Side-chain replacements in a minibinder against a bacterial BlaI family transcriptional regulator

Target sequence: MTNPLAHRLSRRERQIMDAVYALGQASANQVLEQMDDPPSYSSIRKLLAILEEKGHLRHIQDKQKYVYLPTQPRQNAARSAIKQVLQTFFGGNVETAVATLLSEADLELTDEQAVRLSALIDEAAGGETKNRATPSSHDRTDGHDGEEQS

Starting binder sequence: SEEEERELTEAFREALRIAKEHPEKGQEAAAIALKLMVKALDANPDLFYKQLSEMSDAIDEIEEERRKQ

The predicted pose of the binder on its target:
Amino acid sequence: MTNPLAHRLSRRERQIMDAVYALGQASANQVLEQMDDPPSYSSIRKLLAILEEKGHLRHIQDKQKYVYLPTQPRQNAARSAIKQVLQTFFGGNVETAVATLLSEADLELTDEQAVRLSALIDEAAGGETKNRATPSSHDRTDGHDGEEQS
Amino acid sequence: SEEEERELTEAFREALRIAKEHPEKGQEAAAIALKLMVKALDANPDLFYKQLSEMSDAIDEIEEERRKQ
Repeated sequence: MTNPLAHRLSRRERQIMDAVYALGQASANQVLEQMDDPPSYSSIRKLLAILEEKGHLRHIQDKQKYVYLPTQPRQNAARSAIKQVLQTFFGGNVETAVATLLSEADLELTDEQAVRLSALIDEAAGGETKNRATPSSHDRTDGHDGEEQS
Repeated sequence: SEEEERELTEAFREALRIAKEHPEKGQEAAAIALKLMVKALDANPDLFYKQLSEMSDAIDEIEEERRKQ
């Protein structure tokens, strides 16, 4: 149903989708109230209709108003956005992205945060690369009492 | 906390500004932004998704500027 241009929602379209996802479901008035810098009400109604035509929203009728719902889980948007980061800044290369993250030591991540970030990047890259189950020499403290890997 | 969320938001937007204005620092700025997003996820998952959307906006602008070149 969507075409290539629909993958690249406009800024206003993304803002409306963000509002609908944050609310779970939303009428046009609820979207207006949720947005930080909204366009006019009539513009919101037009954009909601466009997003529905593009397949990103569907509606139900609640008495005299439409209530809009997303057609896809929010995680699909996250995967797409991180993939854009990889493509635009790292040439689509996961290894380059990870190397850059490790060399940028100014911002502290806990070990759990670092693992989570790596998983998000791998998932965005398609998750089909053969993963090494064991950590590399990065991130390791040299305490080899137990080499349990998760 | 709301204070932590505001600080994460301000730092994230600064990283995006650097990525847009200084292409030679793009990888470094993007890495910082990704780290800030993961910290935001711990603080408030809604903030994480908001930051993803802002990242997409910034990338659209960067790619548009590249097409003009």

The 69-residue binder meets the target mainly through its second and third helices. Helix 2 lies along a largely nonpolar surface that includes target Phe89, Phe90, Leu101, Leu107, Leu109 and Leu117. Helix 3 crosses target Ala78 to Phe89 and reaches a charged patch formed by target Arg8, Arg11, Arg14 and Asp18.

Every structure and binding outcome described here is a computational prediction, not a measurement. Each candidate is made from and compared with the parent sequence, the best design up to that point. Replacements are always in the binder, and target residues are labelled as such.

Candidate 1. The replacements are p.Gln27Trp, p.Ile32Asn, p.Lys35Trp and p.Leu41Glu, all in helix 2. Gln27 hydrogen-bonds to the backbone of target Phe89, and Lys35 to that of target Leu101 and Glu104; Ile32 and Leu41 only graze the target. Computed binding drops sharply, and the parent stays. The model finds no reliable placement for the binder, possibly because tryptophan cannot reproduce those backbone bonds.

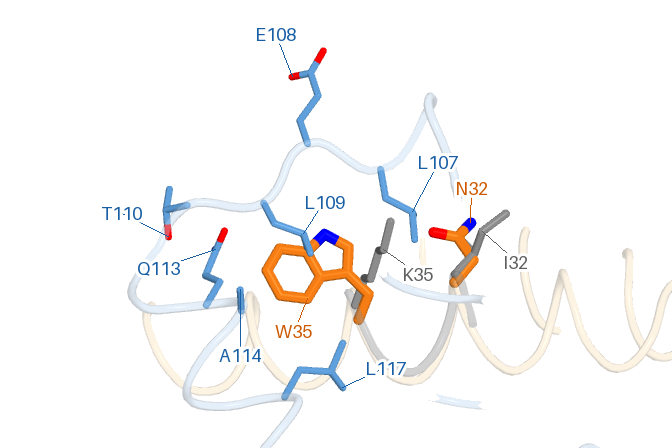
Close-up of p.Lys35Trp and p.Ile32Asn near target Leu107, Leu109 and Leu117, with old side chains gray, new ones orange and target residues blue. Dashes in these pictures mark polar contacts in a single prediction; the text follows the consensus of the predictions, so the two can differ.

Candidate 2. This candidate combines p.Ala19Val, p.Leu34Asn, p.Lys35Glu and p.Leu52Met. Ala19, in helix 1, touches target Phe89, Leu34 rests on target Val85 and Leu117, Lys35 bonds to the target backbone, and Leu52 meets target Ala78 and Ala81. It is far less likely to bind, by the model, and is dropped. No dependable complex emerges. Asparagine probably suits the nonpolar patch poorly, and glutamate cannot donate hydrogen bonds to backbone carbonyls.

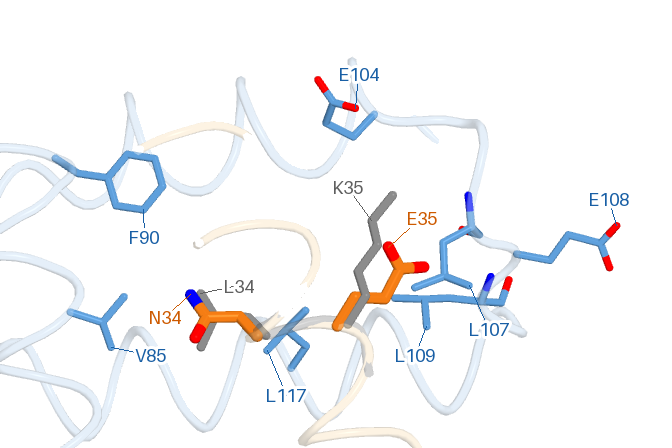
p.Lys35Glu and p.Leu34Asn, overlaid on the parent's pose, with target Val85, Glu104, Leu107 and Leu117.

Candidate 3. Here the changes are p.Ala19Glu, p.Lys39Ala, p.Tyr49Leu and p.Asp57Pro. Ala19 touches target Phe89, Lys39 lies on target Leu107 and Leu109, Tyr49 leans on target Arg74, and Asp57 pairs with target Arg14. The candidate underperforms heavily in silico and is discarded. Its position on the target is unresolved, but proline within helix 3 and a charge beside a phenylalanine ring are both plausible liabilities.

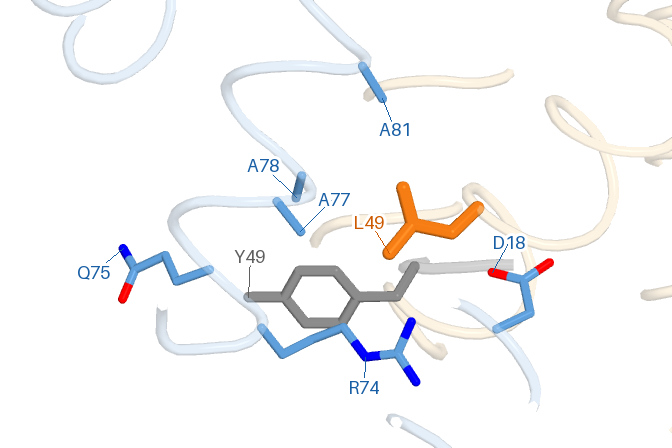
p.Tyr49Leu with target Asp18, Arg74 and Ala78.

Candidate 4. The replacements are p.Phe12Leu, p.Lys39Ile, p.Ser56Ala and p.Ile59Ala. Phe12 has no regular target contact, Lys39 lies on target Leu107 and Leu109, Ser56 hydrogen-bonds to target Gln84, and Ile59 touches target Gln84, Val85, Thr88 and Phe89. The modelled interaction gets stronger, and this becomes the parent sequence. Ile39 keeps the leucine contacts, Ala56 bonds to target Gln84 through its backbone, and Ala59 touches only target Gln84 and Thr88. Binder Asp60 gains a bond to target Gln84, while Ile62 and Glu63 pack against target Thr88. Smaller side chains may let helix 3 settle closer, although no replacement is isolated.

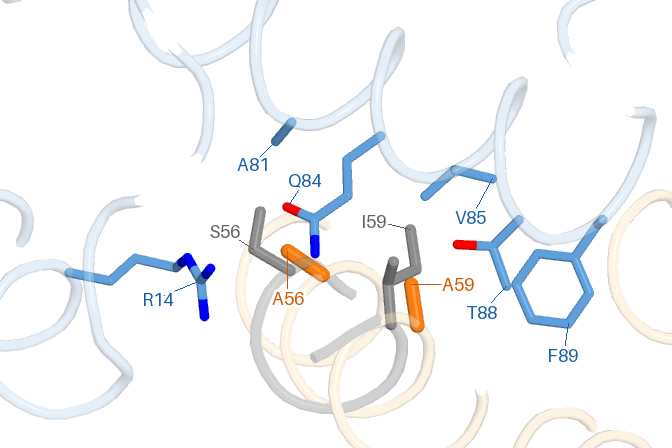
p.Ile59Ala and p.Ser56Ala with target Arg14, Gln84, Val85 and Thr88.

Candidate 5. This set comprises p.Glu10Lys, p.Ile39Arg, p.Lys50Arg and p.Ala59Ile. Glu10 and Lys50 have little or no target contact, Ile39 covers target Leu107 and Leu109, and Ala59 meets target Gln84 and Thr88. It is predicted to bind much worse, so the parent is kept. Arg39 still reaches the leucines and Ile59 regains target Val85, but binder Ile32 and Lys35 lose contacts with target Glu104. The added bulk may shift the binder on the site.

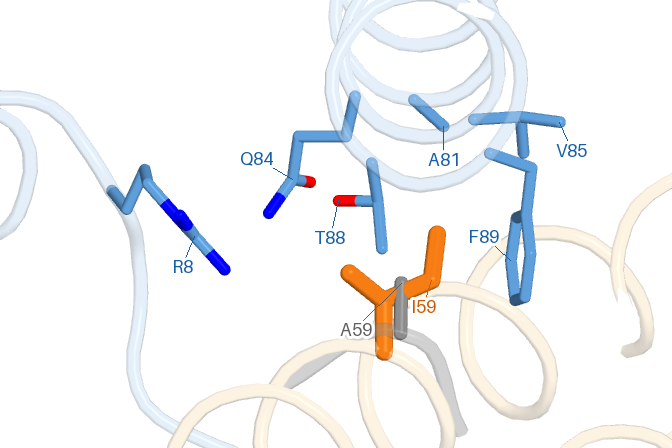
p.Ala59Ile with target Gln84, Val85, Thr88 and Phe89.

Candidate 6. The changes are p.Lys35Trp, p.Asp42Tyr, p.Met55Trp and p.Asp57Glu. Lys35 bonds to the backbone of target Leu101, Glu104 and Leu107, Asp42 engages target Gln113 and Arg116, Met55 touches target Val85, and Asp57 pairs with target Arg14. Computed binding goes down steeply, leaving the parent in place. Trp35 touches the target leucines but makes none of the lysine's polar bonds, Tyr42 loses the salt bridge, Trp55 moves to target Phe89, and Glu57 switches to target Arg11. Aromatic bulk seems a poor substitute for the lost polar bonds.

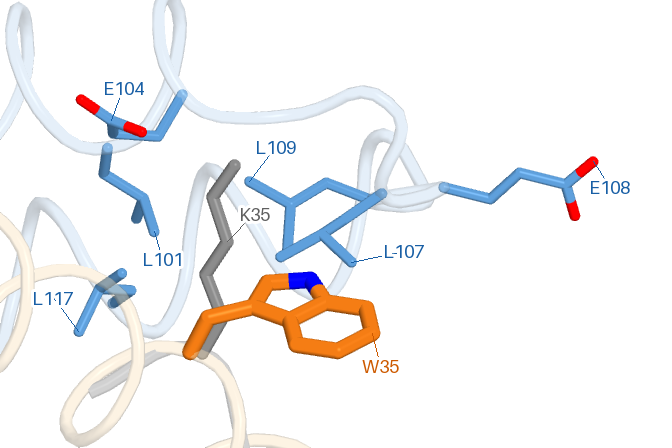
p.Lys35Trp with target Leu101, Glu104, Leu107 and Leu109.

Candidate 7. This candidate pairs p.Met37Ile with p.Asp57Gln. Met37 makes no lasting target contact, and Asp57 forms a salt bridge with target Arg14. It outperforms the parent in silico and takes its place. Gln57 lies along target Arg11 and Arg14 and hydrogen-bonds to the latter, while binder Met55 gains target Phe89 and Ala56 gains target Ala81. A salt bridge at 57 thus appears dispensable, though Ile37, still away from the target, could contribute through the binder's own packing.

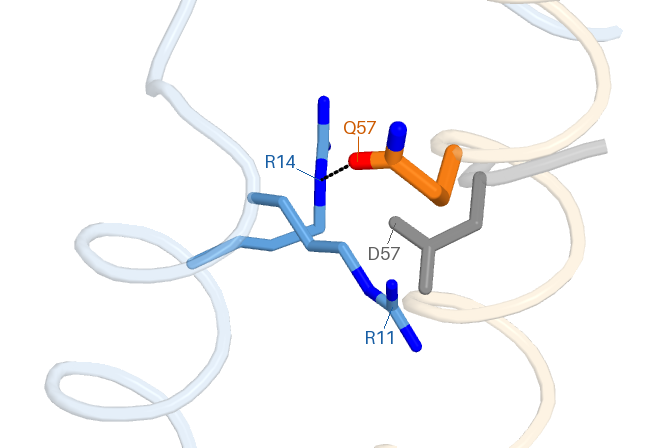
p.Asp57Gln with target Arg11 and Arg14.

Candidate 8. The replacements are p.Leu34Gln, p.Lys35Arg, p.Met55Gln and p.Arg66Lys. Leu34 and Met55 flank target Val85, Lys35 bonds to the target loop around Glu104, and Arg66 bonds to the backbone of target Thr88. The modelled interaction gets much weaker, and the candidate is set aside. No trustworthy pose results. Polar amides on the nonpolar surface are a likely cost, so Arg35 cannot be judged separately.

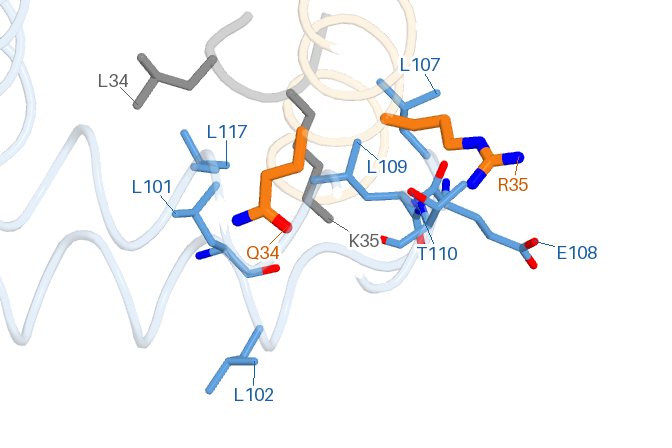
p.Lys35Arg and p.Leu34Gln, overlaid on the parent's pose, with target Leu101, Leu107, Leu109 and Leu117.

Candidate 9. Here p.Gln27Arg, p.Ala30Val, p.Leu41Phe and p.Ser53Asn come together. Gln27 and Ala30 meet target Phe89 and Phe90, Leu41 touches target Arg116, and Ser53 hydrogen-bonds to target Asp18. Predicted binding is far worse, and the parent remains. Most contacts survive, but Arg27 lacks the backbone bond to target Phe89, and binder Met55 loses that ring. Crowding near the phenylalanines is possible, though the contacts hardly explain so large a drop.

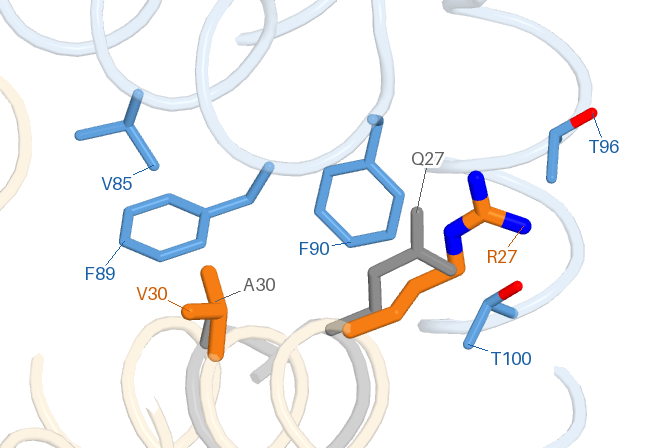
p.Gln27Arg and p.Ala30Val with target Phe89, Phe90 and Thr100.

Candidate 10. The set is p.Ala31Tyr, p.Lys35Val, p.Ser53Arg and p.Met55Leu. Ala31 sits against target Thr100 and Leu101, Lys35 bonds to the loop backbone, Ser53 bonds to target Asp18, and Met55 spans target Val85 and Phe89. By the model, this candidate is much less likely to bind, and it is not retained. Tyr31 keeps its neighbours, but Val35 makes no backbone bonds and Leu55 misses target Phe89. Arg53 pairs with target Asp18 yet approaches target Arg74, where repulsion may offset the gain.

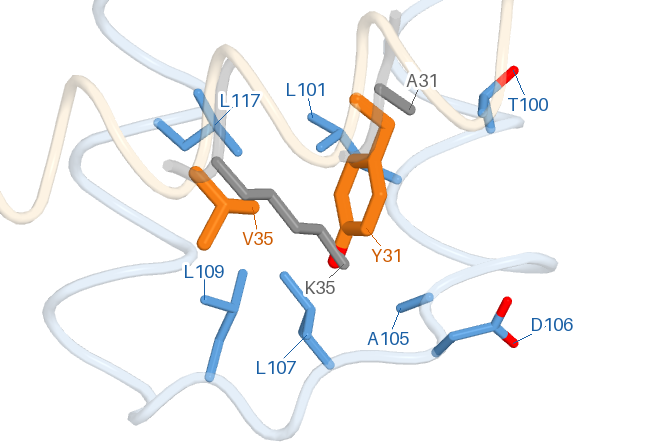
p.Ala31Tyr and p.Lys35Val with target Thr100, Leu101, Leu107 and Leu109.

Candidate 11. The changes are p.Ala31Arg, p.Asp42Glu, p.Ser53Asp and p.Gln57Ala. Ala31 touches target Thr100 and Leu101, Asp42 engages target Gln113 and Arg116, Ser53 bonds to target Asp18, and Gln57 bonds to target Arg14. Computed binding falls a long way, so the parent stands. Arg31 and binder Lys35 both lose target Leu101, and Gln27 loses its backbone bond, suggesting that the long arginine displaces helix 2. Glu42 and Ala57 lose their arginine bonds, while Asp53 pairs with target Arg14 but sits beside the like-charged target Asp18.

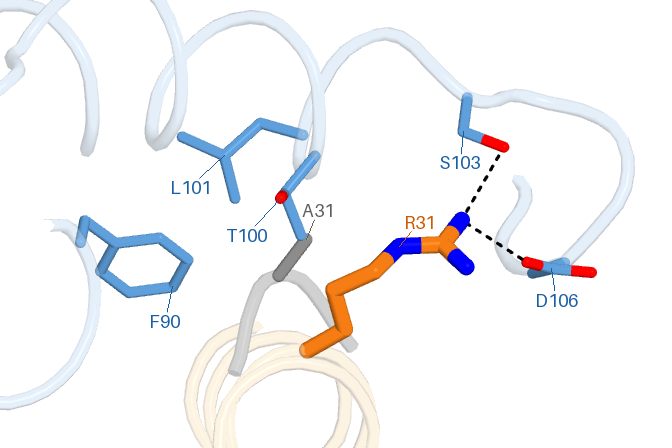
p.Ala31Arg with target Phe90, Thr100 and Leu101.

Candidate 12. This candidate carries p.Ala30Lys, p.Ala31Lys, p.Lys50Leu and p.Ser53Gln. The alanines face target Phe89, Phe90, Thr100 and Leu101, Lys50 is free of the target, and Ser53 bonds to target Asp18. It underperforms by a wide margin in silico and is dropped. The model cannot place it with confidence, perhaps because long, charged side chains do not fit where the alanines sat.

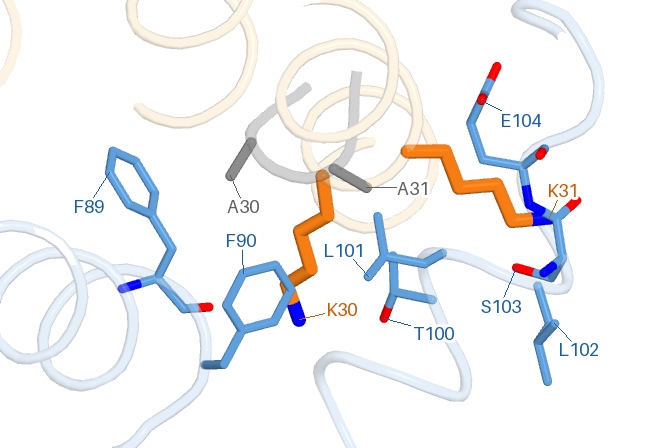
p.Ala31Lys and p.Ala30Lys, overlaid on the parent's pose, with target Phe89, Phe90, Thr100 and Leu101.

Candidate 13. The replacements are p.Lys35Glu, p.Leu36His, p.Phe48Leu and p.Asp60Glu. Lys35 and Leu36 both contact target Leu107, Phe48 touches target Leu120, and Asp60 links target Arg14 and Gln84. It is predicted to bind far worse, and the parent is unchanged. The bound arrangement is uncertain. As in candidate 2, a negative charge facing backbone carbonyls and target Glu104 is a reasonable suspect.

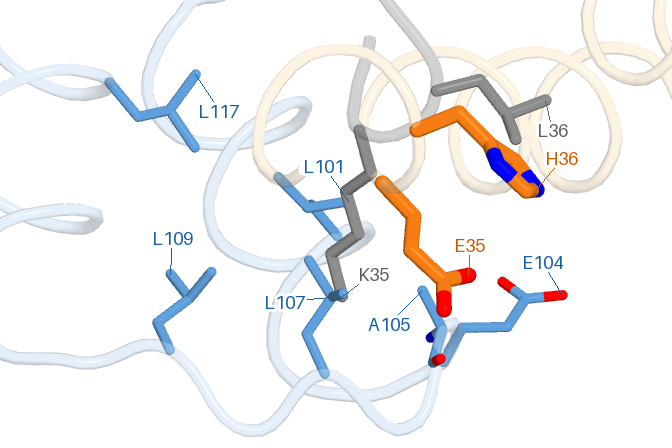
p.Lys35Glu and p.Leu36His with target Leu101, Glu104 and Leu107.

Candidate 14. Here the changes are p.Ile39Arg, p.Glu54Met, p.Gln57Ala and p.Arg66Lys. Ile39 covers target Leu107 and Leu109, Glu54 has no steady partner on the target, Gln57 bonds to target Arg14, and Arg66 bonds to target Thr88. The modelled interaction gets weaker, and the parent is kept. Arg39 loses target Leu109, and Ala57 and Lys66 only brush their former partners. Several modest losses probably add up.

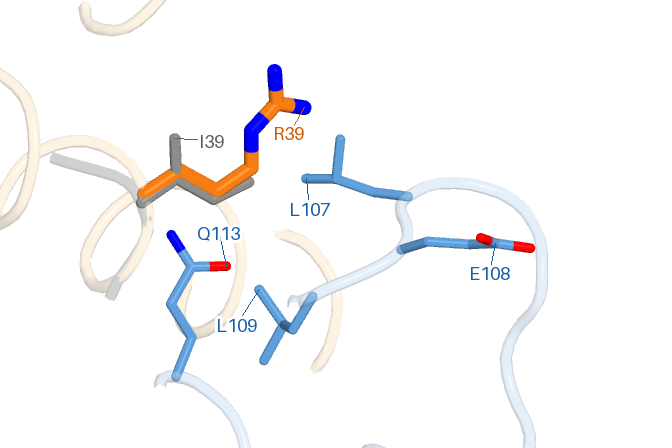
p.Ile39Arg with target Leu107, Leu109 and Gln113.

Candidate 15. This candidate joins p.Ser53Asp and p.Ala59Glu in helix 3. Ser53 touches target Arg14 and bonds to target Asp18, and Ala59 nestles against target Gln84 and Thr88. Computed binding goes down markedly, and neither replacement is adopted. No credible pose is obtained. Asp53 may repel target Asp18, and Glu59 may force a charge into a tight space.

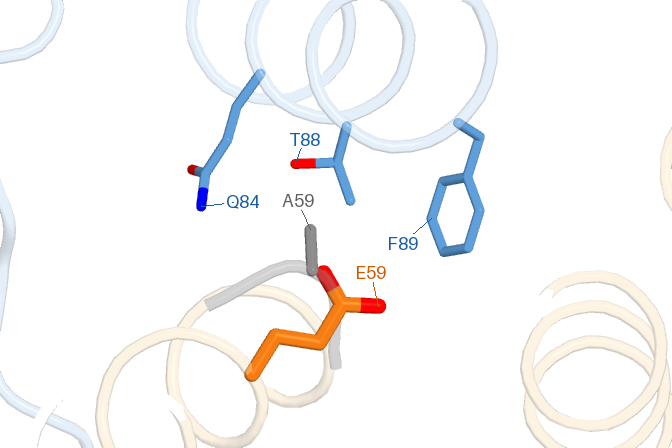
p.Ala59Glu, overlaid on the parent's pose, with target Gln84, Thr88 and Phe89.

Candidate 16. The set is p.Glu10Lys, p.Asp46Glu, p.Gln51Leu and p.Glu65Ala. Only Asp46 regularly contacts the target, through a salt bridge to target Arg74. The candidate is more likely to bind, by the model, and becomes the parent sequence. Glu46 keeps the bridge and also reaches target Ala22. Its extra length may help, although the other replacements could act through helix stability or overall charge. Lys10 also appears in candidate 5, so it is unlikely to explain that decline alone.

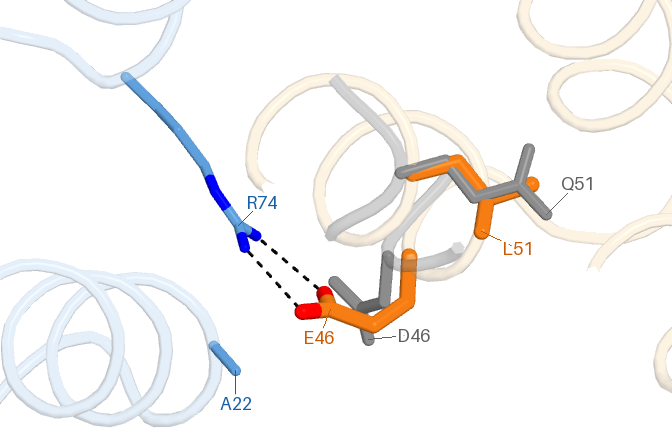
p.Asp46Glu and p.Gln51Leu with target Ala22 and Arg74.

Candidate 17. The replacements are p.Glu46Leu and p.Met55Thr. Glu46 contacts target Ala22 and Arg74, and Met55 spans target Val85 and Phe89. It underperforms in silico, so the parent stays. Leu46 cannot form the salt bridge, and the shorter Thr55 reaches only target Val85. Either loss could account for the result.

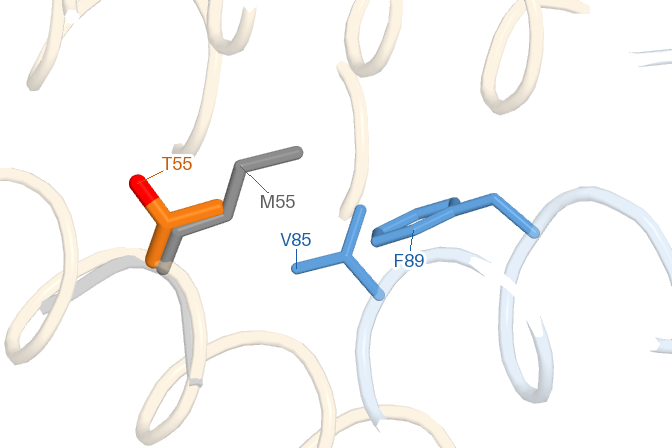
p.Met55Thr with target Val85 and Phe89.

Candidate 18. This candidate combines p.Ala30Ile, p.Leu34Phe, p.Phe48Leu and p.Tyr49Gln. Ala30 meets target Phe89 and Phe90, Leu34 target Val85 and Leu117, Phe48 target Leu120, and Tyr49 target Arg74 and Ala78. Predicted binding is much worse, and the candidate is discarded. Phe34 adds target Ile82 and Leu101, but Ile30 loses target Phe90, Leu48 leaves the interface, and Gln49 trades target Ala78 for Tyr21. Binder Lys35 also loses its salt bridge with target Glu104, suggesting that the added bulk pushes helix 2 out of place.

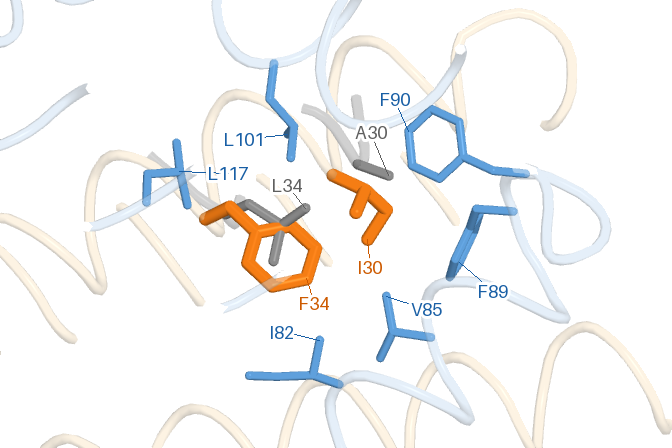
p.Leu34Phe and p.Ala30Ile with target Ile82, Val85, Phe89, Leu101 and Leu117.

Candidate 19. The changes are p.Gln57Trp and p.Glu63Met. Gln57 hydrogen-bonds to target Arg14, and Glu63 to target Thr88. Computed binding goes down, and the parent is retained. Both new side chains still touch those residues but without hydrogen bonds, which suggests that this end of the site prefers polar partners.

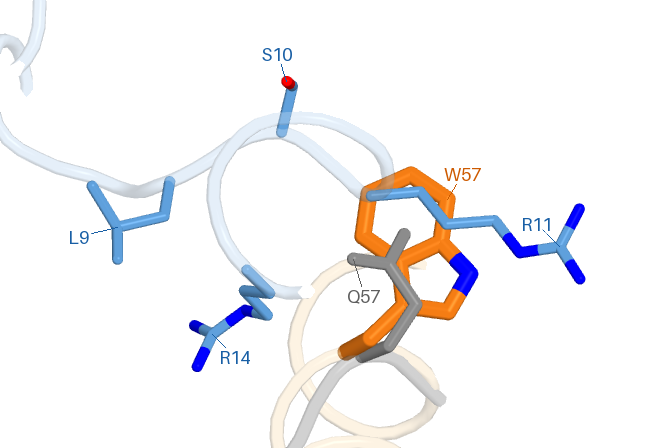
p.Gln57Trp with target Arg11 and Arg14.

The best design is candidate 16, which carries forward the replacements of candidates 4 and 7. It is predicted to bind far better than the starting binder, and its modelled interface is confident.

Final binder sequence: SEEEERELTKALREALRIAKEHPEKGQEAAAIALKLIVIALDANPELFYKLLSEMAQAADEIEEARRKQ

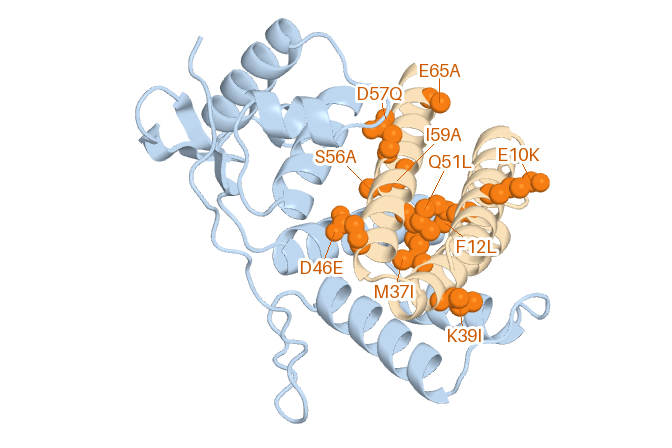
The whole final complex, with the target pale blue, the binder pale orange and side chains that differ from the start as orange spheres.

Because every candidate changes several residues, the preferences at single positions remain inferences. On binder helix 2, the predictions favor alanine at 30 and 31, against target Phe89, Phe90, Thr100 and Leu101, and aliphatic side chains at 34 and 39, against target Val85, Leu117, Leu107 and Leu109. Gln27 and Lys35 supply hydrogen bonds to the target backbone, and every candidate that replaces Lys35 fares far worse in silico.

On binder helix 3, the predictions favor small residues at 53, 56 and 59, aromatic residues at 48 and 49, and a long, flexible methionine at 55 that spans target Val85 and Phe89. The polar margins suit an acid at 46 for target Arg74, Gln57 and Asp60 for target Arg14, and Glu63 and Arg66 for target Thr88. The predictions disfavor bulk or charge at the alanine positions, polar residues at 34, an acid at 53 beside target Asp18, and trading hydrogen bonds for nonpolar contact alone.